The target is a Bacilli protein annotated as Bacteriocin-protection, YdeI or OmpD-Associated: MTIIDKLNLTKYKNMAVLHQPNDYNLFDGYQAELTGDHDAIFIFVETIDEMASHTQRIIKEEALLKKGYLFFAYPKKGNKRYDTYIHRDDIFPSLKVGEDGYMENSDLKFSRMVSMDDVFTVVGIKREKKKTNKSSAASQSVVDYEDNVKDLDEILSDYPNELNFFQELTPGYQRDWARYVFSAKQQKTREKRQAQMIDILSQGYKSVDLFRQKKK

The starting design is a 94-residue minibinder: DELEDIKKLVKALRAEYRKGKSIDSEALDKIIEKNPSISIVLFYLYAIIEEHDDVSDIETIRKVISNVDLSKKTKKILYEIAEEFKEILEERNQ

Folding the sequences together gives this model.
């Protein structure tokens, strides 16, 4: 099974392939230059610096369509073709990839890694607008309430089923609940929102917004 | 939902590592679109599946999993599959 089959590369209508080694012919017939509006770009690189440079070029030139894929083929450790390789653990720190898989200040998300052959590994990077967790329509930042998540554990201590459901939520939803309850300035309003939270959690909804949309 | 998507993913990753059955690219993309935080975990798991010489130690992989924006239940499944795959890799290298 070739890399073309593993990644279903024939589905792309305007793929460019850059720097294919001279003794490879798998991608003969593809464009060898960026002309813009590509739904996929496949680049052979030898160093992490080359990977970073090509990524910045693609961002600046807007060469990759939304929802498009950027692929890098790089030398794996132990390959018998090159004197060097890219250490996999260096990729994310060098490209400033966050815990959510996105490169800093971009809509490029790391999405897969696939062996091509005994020389190259391929990483796949999808251009996809980052989903934001809902910020309040009241313009309140969820991050400001991160410390209040522990206060919710205390409040829910008398409600074991709802506590368990809350603790299984992602940190993002947990912080959103903390914002919902503790952004209220008045004690009476905070108490009302606490009761609403318990009721909504008991029904299996992850947030007040999902409850209002009736989407679990 | 997140948990069901990740269970489906883990089943497919297990089939890939144990049986050599490649994951359908479109199915993988759909799971990642719904659960973008899985991407960094997949990066480390694929290094094991592809049997790279520079596979991260289990403590590094556990730290990556602990830091992602996923539920505790999902993280538990990911810890289990990561440890399962490291054990398989170590057995194959003996």
């Amino acid at each position: 099974m070739t890399i073309i089959d593993k990644l279903n590369l024939t589905k792309y209508k305007n793929m460019a392939v850059l720097h294919q080694p001279n003794d490879y012919n798998l991608f003969d017939g593809y464009q060898a230059e960026l002309t813009g509006d590509h739904d996929a770009i496949f680049i052979f690189v030898e160093t992490i610096d080359e990977m970073a440079s090509h990524t910045q070029r693609i961002i600046k030139e807007e060469a990759l369509l939304k929802k498009g894929y950027l692929f890098f083929a790089y030398p794996k450790k132990g390959n018998k073709r090159y004197d060097t390789y890219i250490h996999r653990d260096d990729i994310f720190p060098s490209l400033k990839v966050g815990e959510d898989g996105y490169m800093e200040n971009s809509d490029l998300k790391f999405s897969r890694m696939v062996s091509m052959d005994d020389v190259f590994t391929v990483v796949g990077i999808k251009r996809e607008k980052k989903k934001t967790n809902k910020s309040s329509a009241a313009s309140q930042s969820v991050v400001d309430y991160e410390d209040n998540v522990k206060d919710l554990d205390e409040i829910l201590s008398d409600y074991p089923n709802e506590l368990n459901f809350f603790q299984e939520l992602t940190p993002g939803y947990q912080r959103d609940w903390a914002r919902y309850v503790f952004s209220a300035k008045q004690q009476k309003t905070r108490e009302k929102r606490q009761a609403q939270m318990i009721d909504i959690l008991s029904q299996g909804y992850k947030s007040v917004d999902l409850f209002r949309q009736k989407k679990k | 939902d997140e948990l069901e998507d990740i269970k489906k993913l883990v089943k497919a990753l297990r089939a890939e590592y144990r049986k050599g059955k490649s994951i359908d690219s479109e199915a993988l993309d759909k799971i990642i679109e719904k659960n973008p935080s899985i991407s960094i975990v997949l990066f480390y798991l694929y290094a094991i599946i592809e049997e790279h010489d520079d596979v991260s130690d289990i403590e590094t992989i556990r730290k990556v999993i602990s830091n992602v924006d996923l539920s505790k239940k999902t993280k538990k499944i990911l810890y289990e599959i990561a440890e399962e795959f490291k054990e398989i890799l170590e057995e194959r290298n003996q």

The site centres on a target strand running from K109 to S115 and a nearby helix bearing R88, I91 and F92. From the binder's third helix, F43 reaches both, Y46 lies against target M113, and S39 hydrogen-bonds to the backbone of target F110. From its second helix, S25 and L28 meet target R112, D29 hydrogen-bonds to target Y69, and I32 rests on the strand. All structures and binding effects here are model predictions, so experiments might show something different.

In the first trial, H52E/K72E is predicted to strengthen binding. Binder H52, in a loop, only grazes target M113 and T121, whereas glutamate forms a salt bridge with target K76. Binder D29 also gains a bridge to target R112. Position 72 has no lasting contact either way, so E52 is the likelier contributor, though the two are not separated. This becomes the working design.

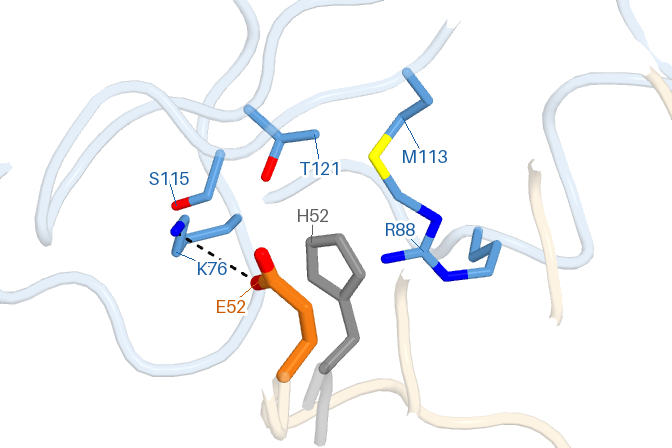
H52E near target K76, M113 and T121, with the old side chain gray, the new one orange and target residues blue. In every panel, a dashed line is a polar contact in that particular model; some don't hold up in repeat predictions, and the text doesn't count them.

Next comes I32Y, and predicted binding is greatly reduced. The isoleucine only brushes target S111 and R112, yet with tyrosine the binder cannot be placed reliably. Light contact may not mean there is room for a ring.

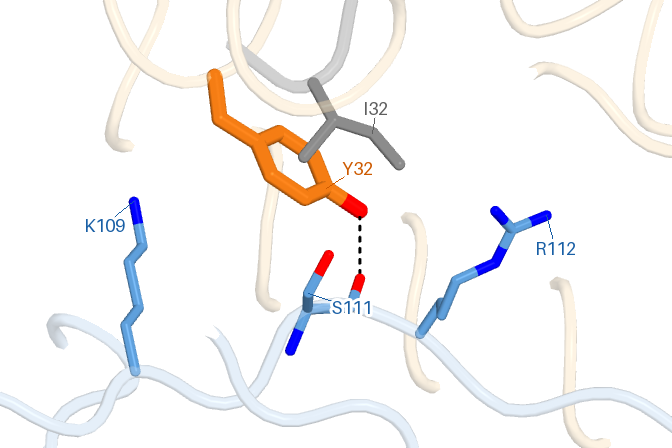
I32Y beside target K109, S111 and R112.

With E50Y/E52D, predicted binding is improved. E50 touches only target S115, while tyrosine spreads across M113, V114 and S115, a largely nonpolar patch that plausibly suits a ring better than a carboxylate. The shorter D52 gives up the bridge to target K76. The binder also shifts, bringing its D29 into a salt bridge with target K126, so the gain cannot be assigned to the tyrosine alone. Both mutations are kept.

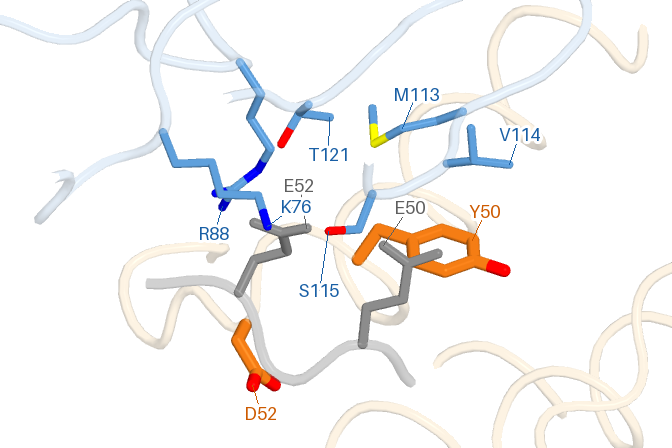
E50Y/E52D with target K76, M113, V114 and S115.

The fourth trial, S25L/Y46W, is predicted to weaken binding. Leucine leans on target Y69 and R112 but cannot make serine's hydrogen bond to the arginine. Tryptophan keeps the tyrosine's contacts with target F110, R112 and M113 and adds S111, while binder S39 loses its bond to the target backbone. The extra packing apparently does not repay the lost hydrogen bonds.

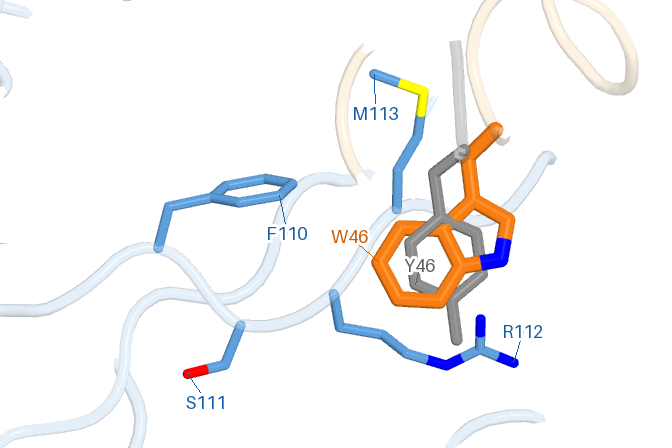
Y46W against target F110, S111, R112 and M113.

L28V/F43M sharply reduces predicted binding. In the working design, L28 lies along target R112, and F43 sits among target R88, I91, F92, F110 and M113. The variant gives no trustworthy complex to inspect. A flexible methionine may fill that hydrophobic pocket less well than a ring, but the shorter valine could also be responsible.

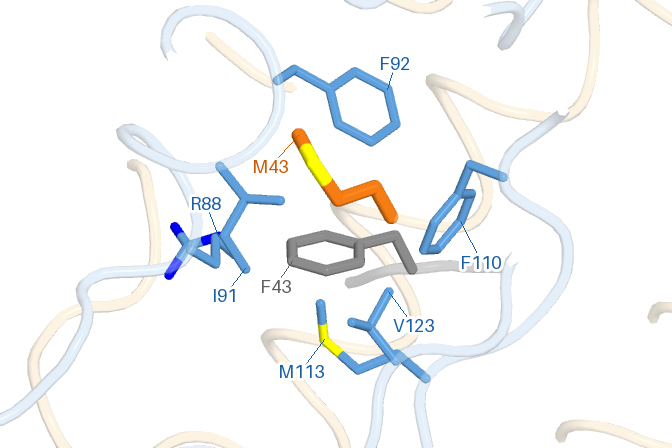
F43M among target R88, I91, F92, F110 and M113.

S39A, on its own, is predicted to weaken binding greatly. Serine contacts target K109 and hydrogen-bonds to the F110 backbone, whereas alanine merely skims D100, G101 and F110. Binder L42 and Y46 also lose their hold on target F110, which suggests that this one hydroxyl keeps the third helix in register with the strand.

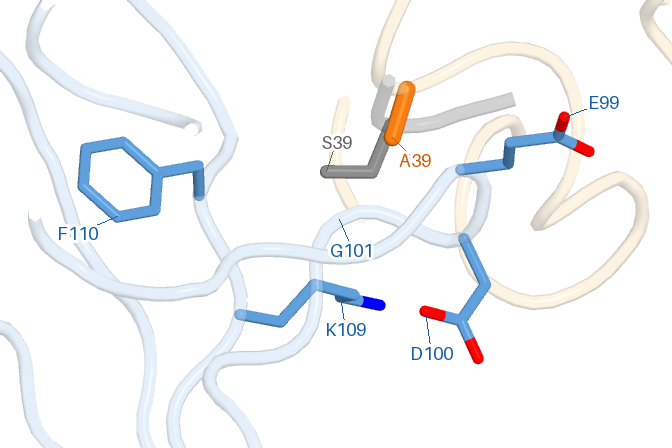
S39A near target D100, G101, K109 and F110.

For S25M/I32K, predicted binding is much reduced. The pair removes the hydroxyl that bonds to target R112 and puts a charge where isoleucine meets target S111. No dependable binding mode emerges, so repulsion between the lysine and nearby target K109 is only a possibility.

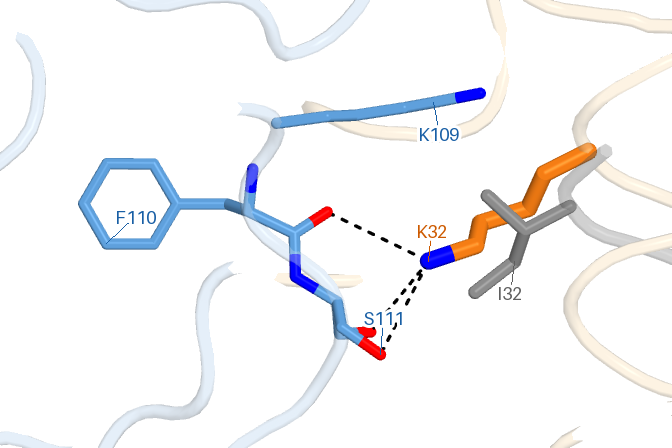
I32K beside target K109, F110 and S111.

The eighth trial combines I32Y/D53Y, and predicted binding is reduced by a wide margin. Here Y32 does find a place, touching target S111 and hydrogen-bonding to its backbone. Y53 trades aspartate's salt bridge with target K77 for contact with R88, and binder L42 leaves target F110. Those losses may matter, but several polar contacts appear elsewhere, and the contacts do not readily explain so large a drop.

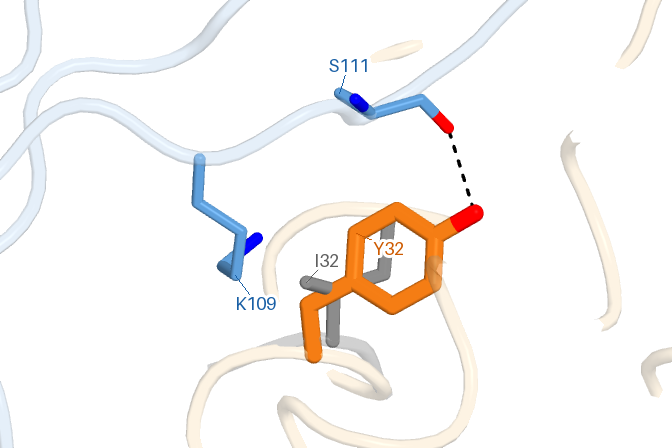
I32Y with target K109 and S111.

Y46K is predicted to weaken binding severely. The tyrosine covers target F110, R112 and M113, and with lysine the binder's position becomes uncertain. The mutation probably costs twice, removing a broad packing surface and setting a positive charge beside the arginine.

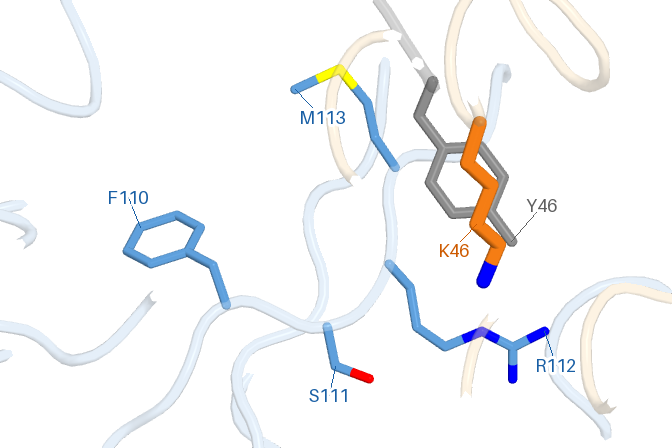
Y46K facing target F110, R112 and M113.

Predicted binding is reduced by D29N/V55A. Aspartate hydrogen-bonds to target Y69 and pairs with K126, while neutral asparagine only rests against K126. Binder E26 picks up a bridge to that lysine, apparently without making up the difference. Position 55 scarcely reaches target R88 in either form, so the lost carboxylate is the more likely cause.

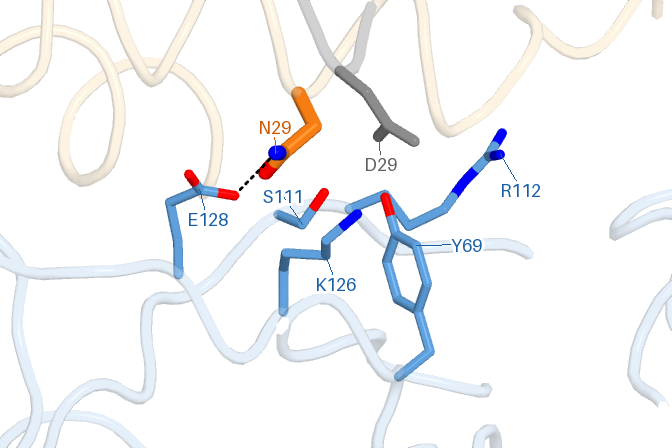
D29N near target Y69, R112 and K126.

With Y50F/D53Y, predicted binding is greatly reduced. The first mutation takes the hydroxyl off the ring covering target M113 to S115, and the second again removes the acid paired with target K77. The modelled complex is too uncertain to show which matters more.

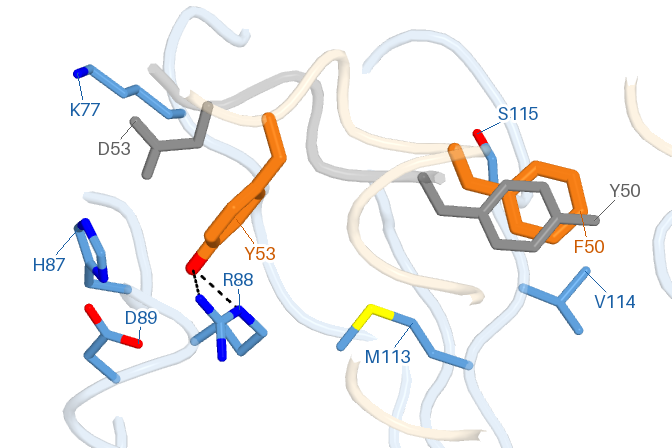
Y50F/D53Y with target K77, R88 and M113 to S115.

The twelfth trial, L28F/Y50F, is also predicted to weaken binding sharply, and yields no reliable placement. Phenylalanine may be too bulky where L28 meets target R112, or Y50 may need its hydroxyl, although no hydrogen bond from it to the target is seen. Y50F is never tried alone, so the question stays open.

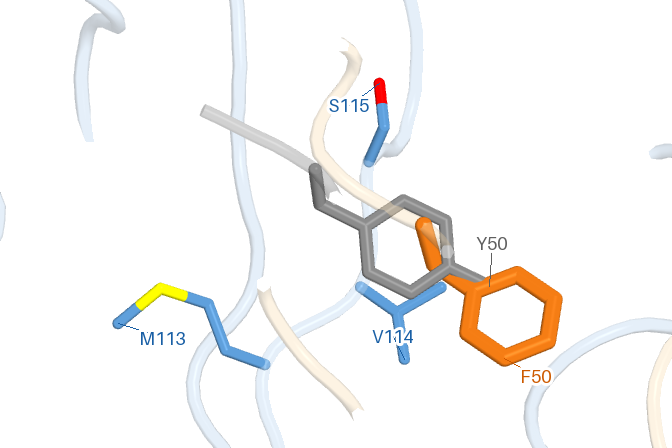
Y50F over target M113, V114 and S115.

Y46I/A47W brings a large reduction in predicted binding. It removes the ring lying on the target strand and puts the largest side chain where alanine fits against target R88. Lost packing and crowding are both plausible, but there is no credible complex in which to check them.

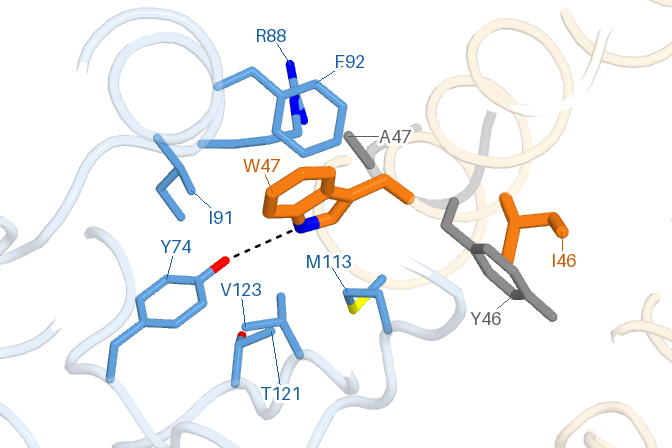
Y46I/A47W near target Y74, R88, I91 and M113.

S25N/I40K is predicted to strengthen binding. Asparagine keeps the hydrogen bond to target R112, packs against it, and reaches the backbone of target L7. Lysine preserves isoleucine's contacts with target F92 and G101, presumably through its aliphatic stem, and adds a hydrogen bond to the G98 backbone. Each adds a polar contact without surrendering an old one, so either could contribute. Both join the working design, which was last changed in the third trial.

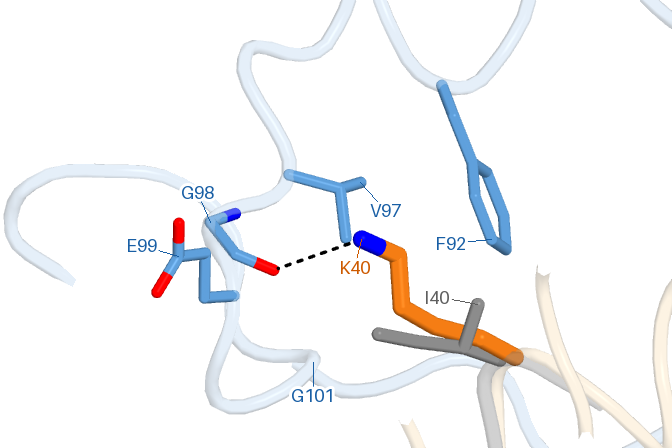
I40K beside target F92, G98 and G101.

In the next trial, L28V/Y46H, predicted binding is much reduced. Valine falls short of target R112, and histidine holds R112 and M113 but lets go of F110. Binder L42 also loses target F110, and F43 loses target I91. The smaller side chains seem to loosen the centre of the interface, despite new peripheral contacts with target K6 and K11.

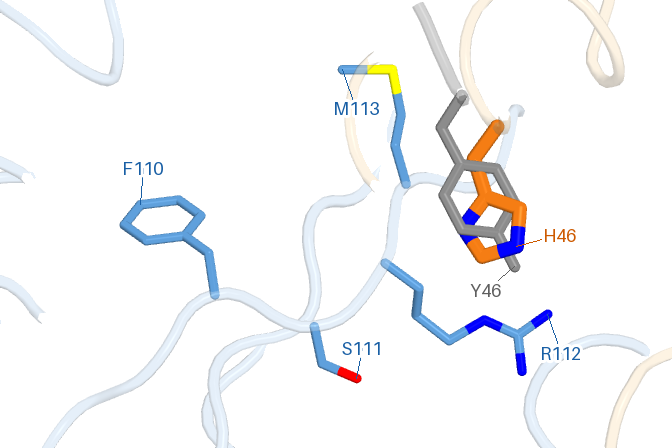
Y46H against target F110, R112 and M113.

D29K/D53E is predicted to weaken binding greatly, and the binder no longer docks convincingly. D53 now only brushes target K77, and glutamate keeps its charge. The stronger suspect is D29K, which replaces the acid serving target Y69 and K126 with a positive charge in basic surroundings.

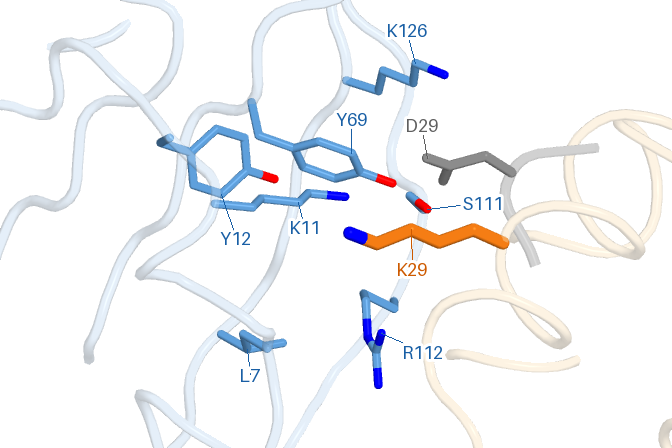
D29K among target K11, Y69, R112 and K126.

With S22L, predicted binding is improved. This loop serine hardly reaches target R112 and V114, whereas leucine packs against V114 and K6. A larger nonpolar side chain probably helps by covering the valine and the hydrocarbon part of the lysine. The mutation is kept.

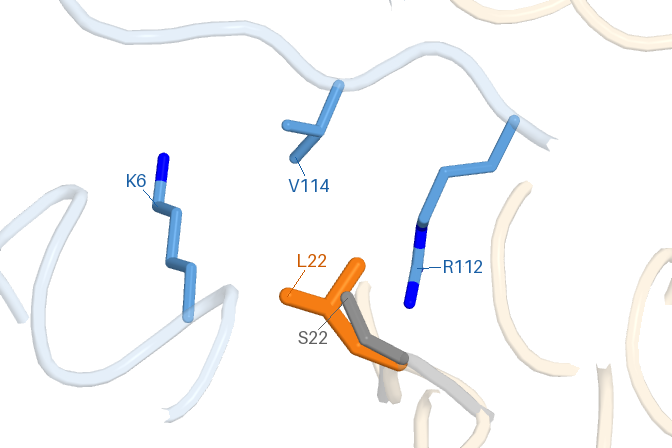
S22L near target K6, R112 and V114.

That makes S22L/S25N/I40K/E50Y/H52D/K72E the best design overall, with a confidently modelled interface and predicted binding greatly improved over the start: DELEDIKKLVKALRAEYRKGKLIDNEALDKIIEKNPSISKVLFYLYAIIYEDDDVSDIETIRKVISNVDLSEKTKKILYEIAEEFKEILEERNQ

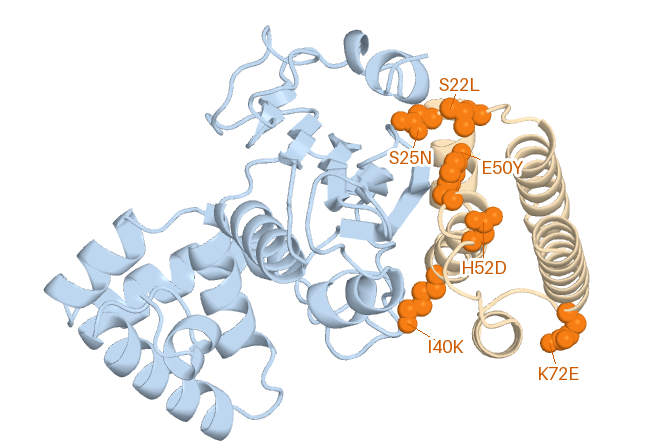
The final complex, with the target pale blue, the binder pale orange and the side chains that differ from the start as orange spheres.

The predictions favor a binder that lays aromatic rings on the target's strand and adjoining helix: F43 in the pocket, Y46 across target F110, R112 and M113, and Y50 over target M113 to S115. They also favor a serine at 39 to bond to the strand's backbone and a compact aliphatic residue at 32. Single mutations support S39, Y46, I32 and the leucine at 22, while the case for L28, F43 and Y50 rests on paired changes.

Around this core, the favored design offers acids to target lysines, with D29 meeting K126, E33 meeting K67 and D54 meeting K77. It keeps a hydrogen-bonding residue at 25 for target R112 and a long side chain at 40 against target F92, although the extra backbone bonds of N25 and K40 do not persist in the final model. The predictions argue against removing the hydroxyl at 39, placing tyrosine at 32 or lysine at 46 and, less directly, replacing F43, resizing L28 or giving up the negative charge at 29.